# A nanobody against a Hyphomicrobium aryl-sulfate sulfotransferase

The binder covers a mostly helical surface that mixes charged side chains with aromatic and aliphatic ones. It belongs to an aryl-sulfate sulfotransferase from an unclassified Hyphomicrobium, and the sequence shown may be one domain of that protein.

Target: MSRPVKRSFSLRGHQTSISLEQPFWDALKDAAEKEGKTPAAIVAEIDEARGDSGLSGAVRMWILDYFRRRRALEDYNGGNRD

Starting nanobody: QVQLVESGGGLVQAGGSLRLACIASGRIFGLLDMAWFRQAPGKEREFVAAISHSGRSTYYGESVKGRFTISRDNAKNTVYLQMNRLKPEDTAVYFCAAGVVVKSSLPDPKKYAFWGQGTQVTVSS

A model of the two together, with the target as the first chain:
Amino acid sequence: MSRPVKRSFSLRGHQTSISLEQPFWDALKDAAEKEGKTPAAIVAEIDEARGDSGLSGAVRMWILDYFRRRRALEDYNGGNRD
Amino acid sequence: QVQLVESGGGLVQAGGSLRLACIASGRIFGLLDMAWFRQAPGKEREFVAAISHSGRSTYYGESVKGRFTISRDNAKNTVYLQMNRLKPEDTAVYFCAAGVVVKSSLPDPKKYAFWGQGTQVTVSS
């Protein structure tokens, strides 16, 4: 189950493709839903900020960082109490 | 709970400077994006500045860009707002906020999980 799945996006007027394993696609969708964004909007932010790294790798790292920080926050507070 | 306490507010003449500090309780400070918002009487809360959890990225509202600088010291669990060339329009209660916030949501107060009580900044003409 480590096989990447390729998908294409229109980002800032250019077609861009990224390849992610299905669990990363699922996590990206989940993060986008939590943030009230589309997956493409999240990828566009990552692309704008990524510097020299390849986009697929930047997206994987973003997903790891996002969920690790949110998990730590939820554990520290026993969950969001809004 | 993360608790945020602002300090450094006060009365200052137009053209002057103030430095606000926000001290966070809790061991997860280094994982949190931090922001300053401000609210003048009768107005909605306005985004002022934000800094990423690592301190590597900073963001500013257009009305303060070039005059205000956000920074953080993770060893002291503190975020700062240096405010230079203050104008009467900068008069507001300034709030420190914290959360895990994607870039496009930085101006949205609803995306921040923790808030300070605020500190008053008054700029006289």

All structures and binding effects here are computed, and none is measured. Numbering is sequential along each chain and follows no antibody scheme. Mutations are always in the nanobody, and each candidate is compared with the parent sequence, the best design so far.

## Candidate 1

Think of p.Leu32Thr with p.Ser104Glu as a large predicted downgrade to binding. No reliable pose emerges. In the parent, CDR1 Leu32 only grazes target Leu73, while CDR3 Ser104 hydrogen-bonds to target Lys37 and Glu45. A glutamate beside Glu45 may be repelled, though the two mutations cannot be separated.

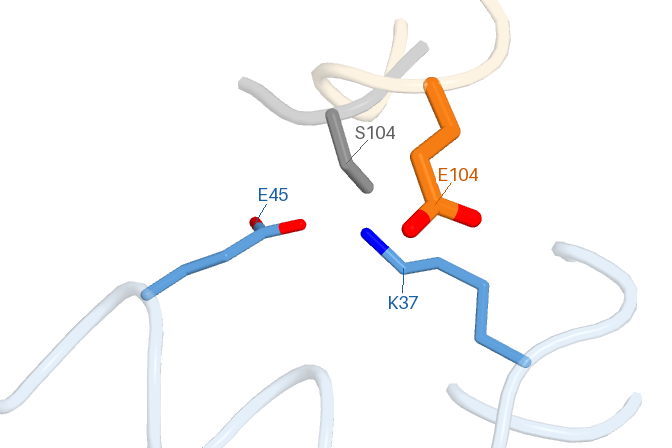
p.Ser104Glu near target Lys37 and Glu45, with the old side chain gray, the new one orange and target residues blue. Here and below, any dashes link polar atoms that lie close in one sampled model; a bond that most other predictions lack is treated as absent in the text.

## Candidate 2

Per the model, binding after p.Arg27Lys and p.Leu31Phe, both in CDR1, stays about level. Lys27 loses most of arginine's packing against target Tyr76. Phe31 keeps the backbone hydrogen bond and packing with target Arg69, and its larger ring also reaches target Ala72. Loss and gain may cancel, and the parent stays.

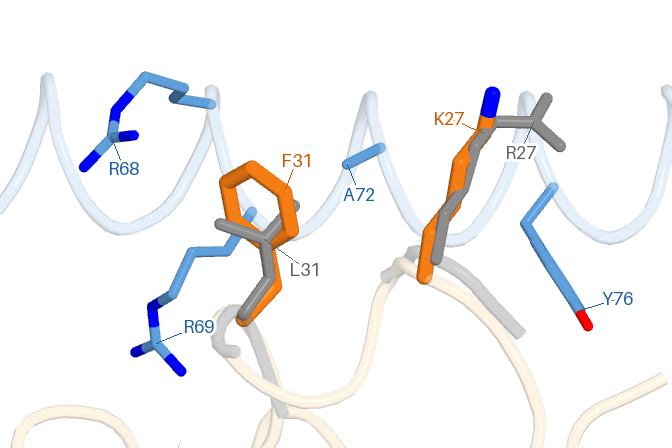
p.Leu31Phe and p.Arg27Lys with target Arg68, Arg69, Ala72 and Tyr76.

## Candidate 3

Given p.His53Tyr, p.Lys103Arg and p.Phe114Leu, the variant is expected to surpass the parent sequence in binding. In CDR2, Tyr53 still rests against target Arg69 but moves its hydrogen bond from that residue to target Asp65, a good acceptor for a phenolic hydroxyl.

In CDR3, Arg103 keeps the backbone hydrogen bond to target Glu45 but lacks lysine's salt bridge to target Glu48. Leu114 gives up target Asn77 and retains target Leu73, which binder Leu32 now also packs against. No single mutation can take the credit, and all three carry forward.

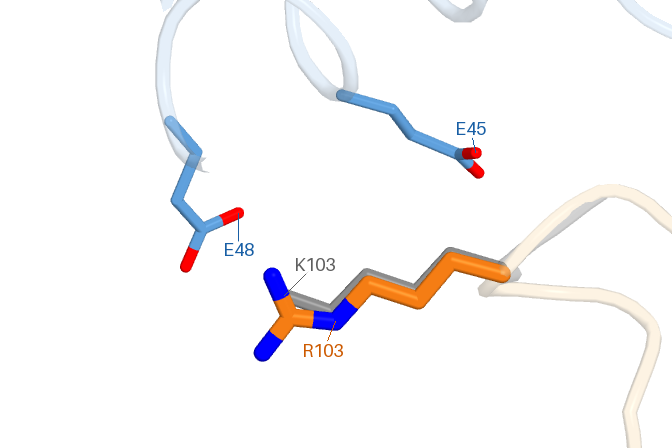
p.Lys103Arg with target Glu45 and Glu48.

## Candidate 4

If p.Asp33Phe with p.Leu114Pro is tested, it is predicted to come out behind the parent. The nanobody shifts to a different pose. CDR1 Asp33 forms a salt bridge with target Arg69, whereas uncharged Phe33 finds no lasting partner. Pro114 leaves target Leu73 and only brushes Arg69. The missing charge pair is a plausible cause, as is proline's constraint on the backbone.

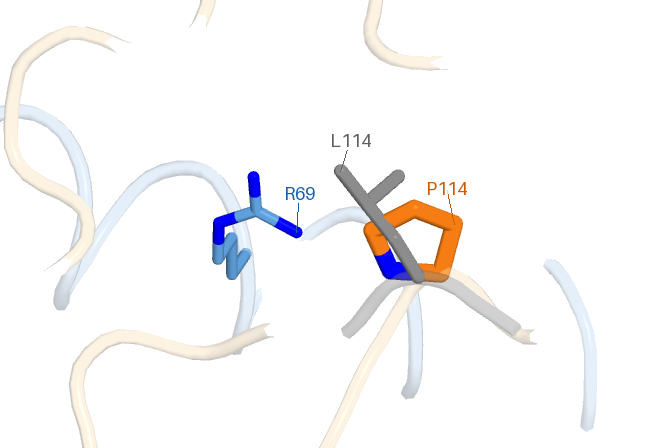
p.Leu114Pro near target Arg69, with the old binder overlaid on the new pose.

## Candidate 5

Should p.Gly26Leu and p.Ile28Thr be adopted in CDR1, the target is expected to be held about equally tightly. Leu26 loses glycine's faint contact with target Tyr76. Ile28 lies against target Ala72, Leu73 and Tyr76, while the smaller Thr28 keeps only Ala72. The contacts do not explain why this costs so little. The parent is retained.

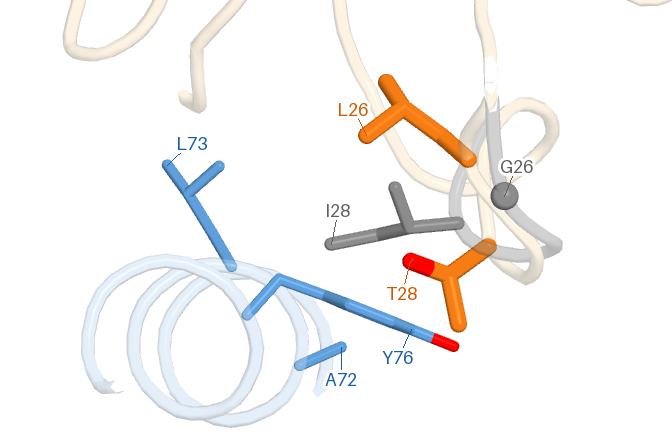
p.Ile28Thr and p.Gly26Leu with target Ala72, Leu73 and Tyr76.

## Candidate 6

Against the parent, the CDR3 set p.Ser104Asp, p.Ser105Val and p.Leu114Met likely loses on predicted binding. Asp104 forms a salt bridge with target Lys37 but abandons both hydrogen bonds to target Glu45, consistent with two acids avoiding each other. Position 105 stays marginal, and Met114 still covers target Leu73. Binder Val102 trades target Trp62 for Lys37, and binder Leu32 slips off Leu73.

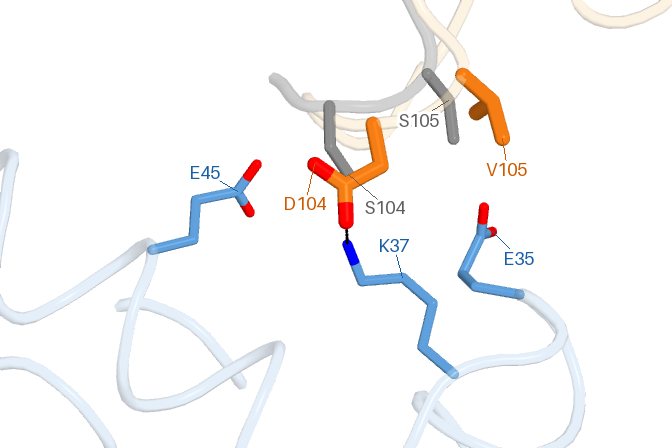
p.Ser104Asp and p.Ser105Val with target Glu35, Lys37 and Glu45.

## Candidate 7

Think of p.Gly99Trp with p.Leu114Tyr as a steep downgrade in modelled binding. The complex cannot be placed with confidence. In the parent, CDR3 Gly99 skims target Leu73 and Leu114 packs against it, so two large rings may overcrowd this spot.

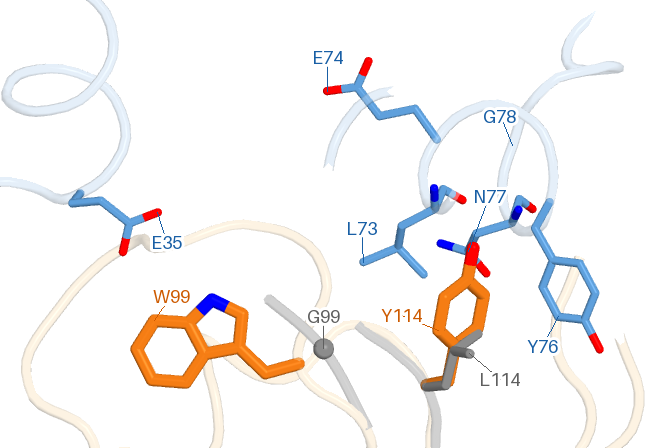
p.Gly99Trp and p.Leu114Tyr overlaid on the earlier design's pose, with target residues including Leu73, Tyr76 and Asn77.

## Candidate 8

Per the model, p.Ser104Thr with p.Leu114Val moves binding neither up nor down appreciably. Threonine preserves the hydroxyl and the hydrogen bonds to target Lys37 and Glu45, and adds packing against Glu45. The shorter Val114 leaves target Leu73 and just reaches target Asn77, which gains a backbone hydrogen bond from binder Val2. Neither mutation is kept.

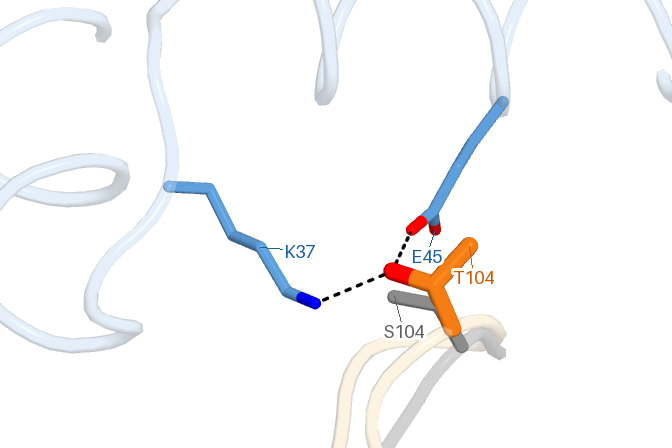
p.Ser104Thr with target Lys37 and Glu45.

## Candidate 9

Given p.Gly26Val, p.Ile28Val and p.Asp33Glu, the variant is expected to fall far short of the parent in binding. With no dependable pose, the new contacts are unknown. Position 26 loses glycine's flexibility, position 28 shrinks beside target Ala72, Leu73 and Tyr76, and the acid paired with target Arg69 lengthens. Because the earlier mutations at 26 and 28 are tolerated, suspicion leans toward Glu33.

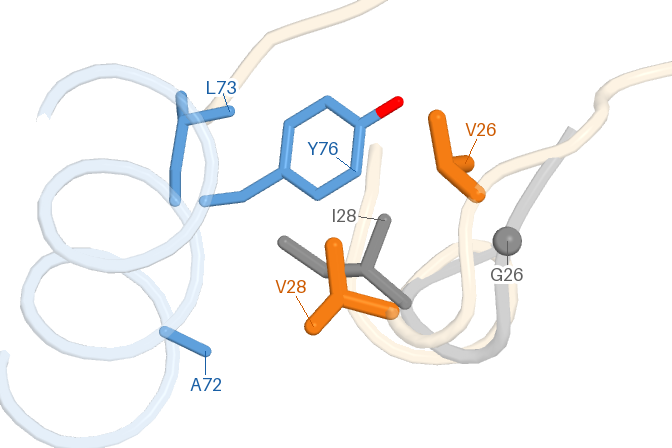
p.Ile28Val and p.Gly26Val with target Ala72, Leu73 and Tyr76.

## Candidate 10

If p.Arg103Lys with p.Ser105His is tested, predicted binding should come out roughly level with the parent. Lys103 restores the salt bridge to target Glu48 and keeps its backbone bond to target Glu45. Where serine hardly reaches target Glu35 and Lys37, His105 packs against both and hydrogen-bonds to Glu35. Exposed polar contacts compete with water, which may limit their value. The parent stands.

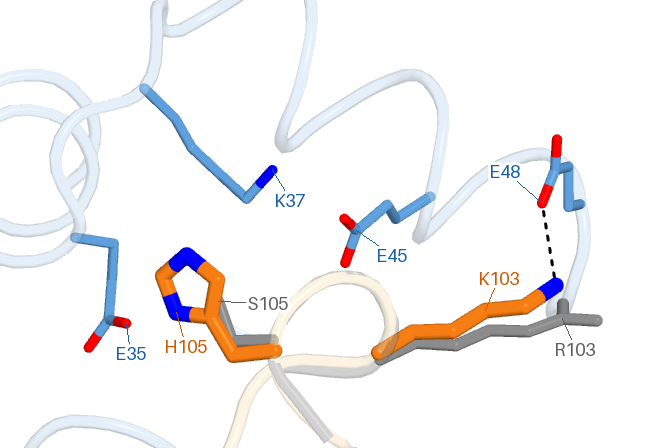
p.Arg103Lys and p.Ser105His with target Glu35, Lys37, Glu45 and Glu48.

## Candidate 11

Should p.Ile28Leu, p.Asp33Tyr and p.Ser104Trp be adopted, the model expects a much weaker hold on the target. No credible pose results. Leucine reshapes the side chain facing target Tyr76, tyrosine removes the charge paired with target Arg69, and tryptophan replaces the small hydroxyl serving target Lys37 and Glu45. Either aromatic substitution could be responsible.

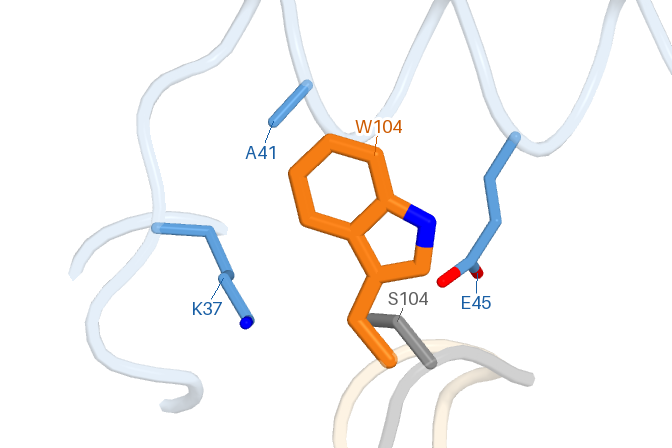
p.Ser104Trp with target Lys37, Ala41 and Glu45.

## Candidate 12

Against the parent, p.Leu31Phe, p.Tyr53Leu and p.Arg103Ile together likely lose on computed binding. Phe31 again adds target Ala72 to its Arg69 contacts. Leu53 cannot hydrogen-bond to target Asp65 and scarcely meets Arg69. Ile103 keeps the backbone bond to target Glu45 and packs against it, but brings no positive charge to this acidic patch. Binder Leu32 and Leu114 also lose their packing with target Leu73.

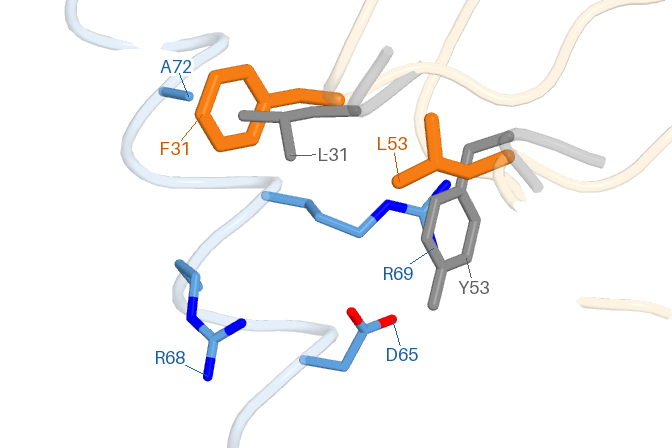
p.Leu31Phe and p.Tyr53Leu with target Asp65, Arg68, Arg69 and Ala72.

## Candidate 13

Think of p.Leu31Phe with p.Leu114Gly as a predicted upgrade to binding. Phe31 once more spans target Arg69 and Ala72. Gly114 makes no persistent contact, and binder Ile28 also releases target Leu73, suggesting that covering Leu73 is optional. Phe31 brings no net gain in its earlier combinations, so the benefit may depend on its company. Both mutations enter the parent sequence.

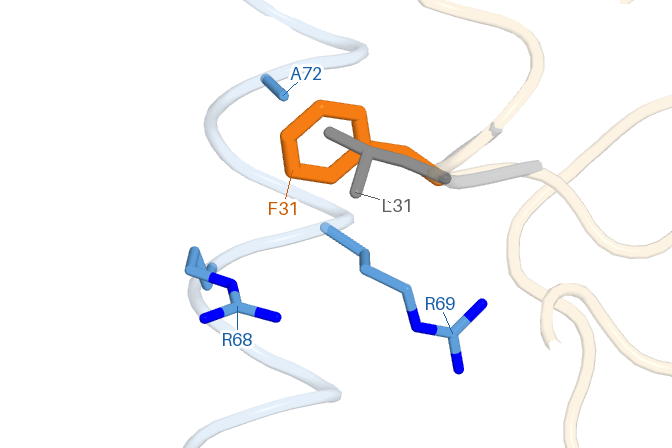
p.Leu31Phe with target Arg68, Arg69 and Ala72.

## Candidate 14

Per the model, binding after p.Gly26Glu and p.Val101Thr moves upward. Position 26 has no stable target contact before or after. In CDR3, Val101 has none either, but the similarly shaped Thr101 offers a hydroxyl that hydrogen-bonds to target Glu35. Binder Lys111 gains a salt bridge to the same glutamate, and binder Ser25 and Arg27 settle against target Tyr76. A salt bridge that binder Arg103 makes to target Glu48 in the current parent is lost.

The Glu35 network is a plausible source of the gain, although Glu26 may act indirectly on its neighbours. Both carry forward.

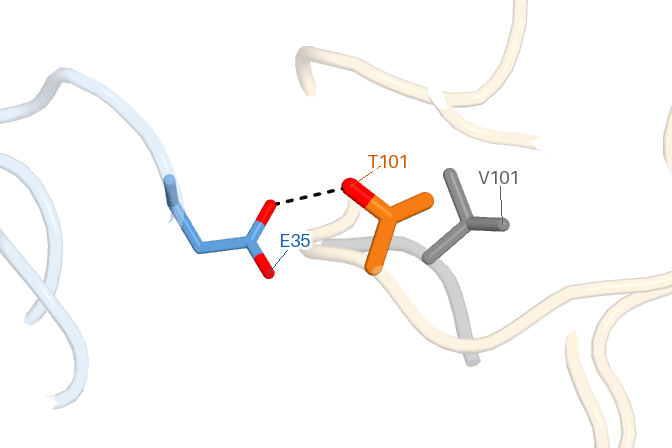
p.Val101Thr with target Glu35.

## Candidate 15

Given p.Ile28Gly and p.Arg103Ile, the variant is expected to bind less well than the parent. Gly28 forfeits the packing against target Ala72 and Tyr76. Binder Ser25 also leaves Tyr76, and binder Gln1 moves its backbone bond from target Asn77 to Tyr76. Ile103 keeps its own backbone bond to target Glu45 but lacks arginine's extra bond to that residue's backbone. Either site could account for the drop.

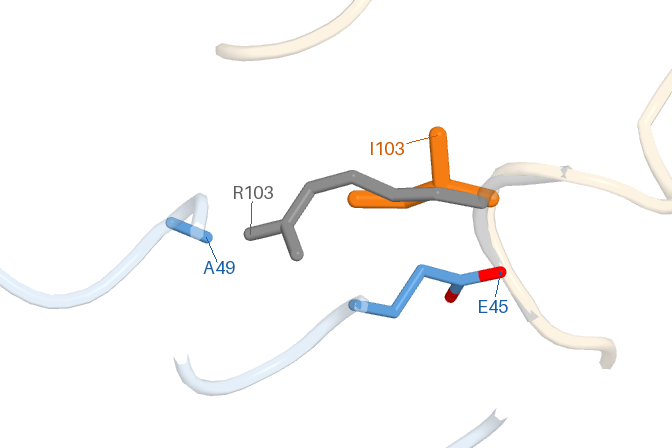
p.Arg103Ile with target Glu45 and Ala49.

## Candidate 16

If p.Phe31Tyr, p.Tyr53His and p.Thr101Ile are tested together, they are predicted to trail the parent. Tyr31 reproduces phenylalanine's contacts, and His53 hydrogen-bonds to both target Asp65 and Arg69. Nonpolar Ile101 loses the bond to target Glu35, and binder Lys111 loses its salt bridge there. Binder Ile28 regains target Leu73 and binder Arg103 regains target Glu48, apparently without compensating. This fits a role for the Glu35 network, though it does not isolate one.

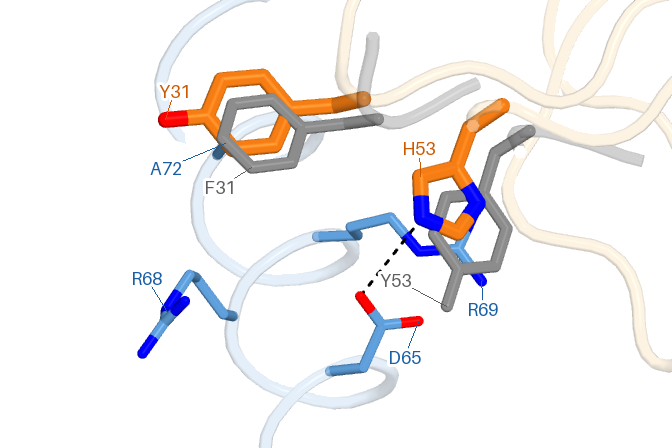
p.Phe31Tyr and p.Tyr53His with target Asp65, Arg68, Arg69 and Ala72.

## The resulting design

Candidate 14 is the best overall, carrying p.Gly26Glu, p.Leu31Phe, p.His53Tyr, p.Val101Thr, p.Lys103Arg and p.Phe114Gly. It is predicted to bind far better than the starting nanobody, with moderate confidence in the interface.

Final sequence: QVQLVESGGGLVQAGGSLRLACIASERIFGFLDMAWFRQAPGKEREFVAAISYSGRSTYYGESVKGRFTISRDNAKNTVYLQMNRLKPEDTAVYFCAAGVTVRSSLPDPKKYAGWGQGTQVTVSS

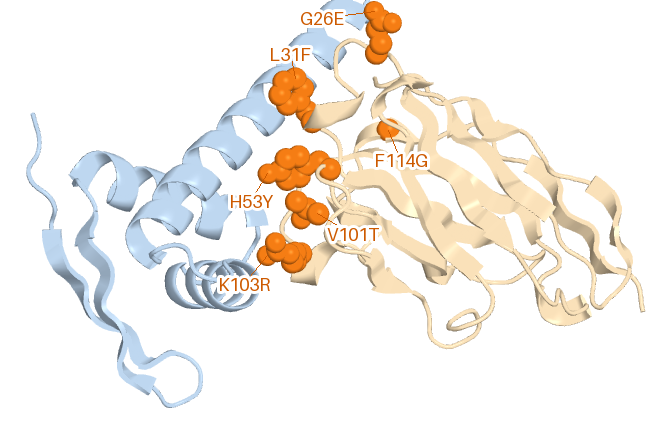
The whole final complex, with the target pale blue, the binder pale orange and side chains that differ from the start shown as orange spheres.

## What the predictions favor

Around target Arg69, the predictions favor binder Asp33 for charge pairing, Phe31 for packing that extends to target Ala72, and a polar ring such as Tyr53 to reach target Asp65. Binder Val100 and Val102 supply nonpolar contact with target Tyr66 and Trp62, respectively, though neither is varied. Binder Ile28, Val2, Ser25 and Arg27 cover target Tyr76.

Toward the target's glutamates, the model prefers hydrogen-bond donors and positive charge. Binder Thr101 and Lys111 serve Glu35, arginine or lysine at 103 faces Glu45 and Glu48, and serine or threonine at 104 links Lys37 and Glu45. Binder position 114 appears to need no side chain.

Since mutations always arrive in groups, the cautions are inferences. The predictions argue against replacing binder Asp33, even with glutamate, placing acids or bulk at 104, and crowding 99 and 114 with large rings. They also disfavor stripping 28 to glycine and putting aliphatic side chains at 53, 101 or 103.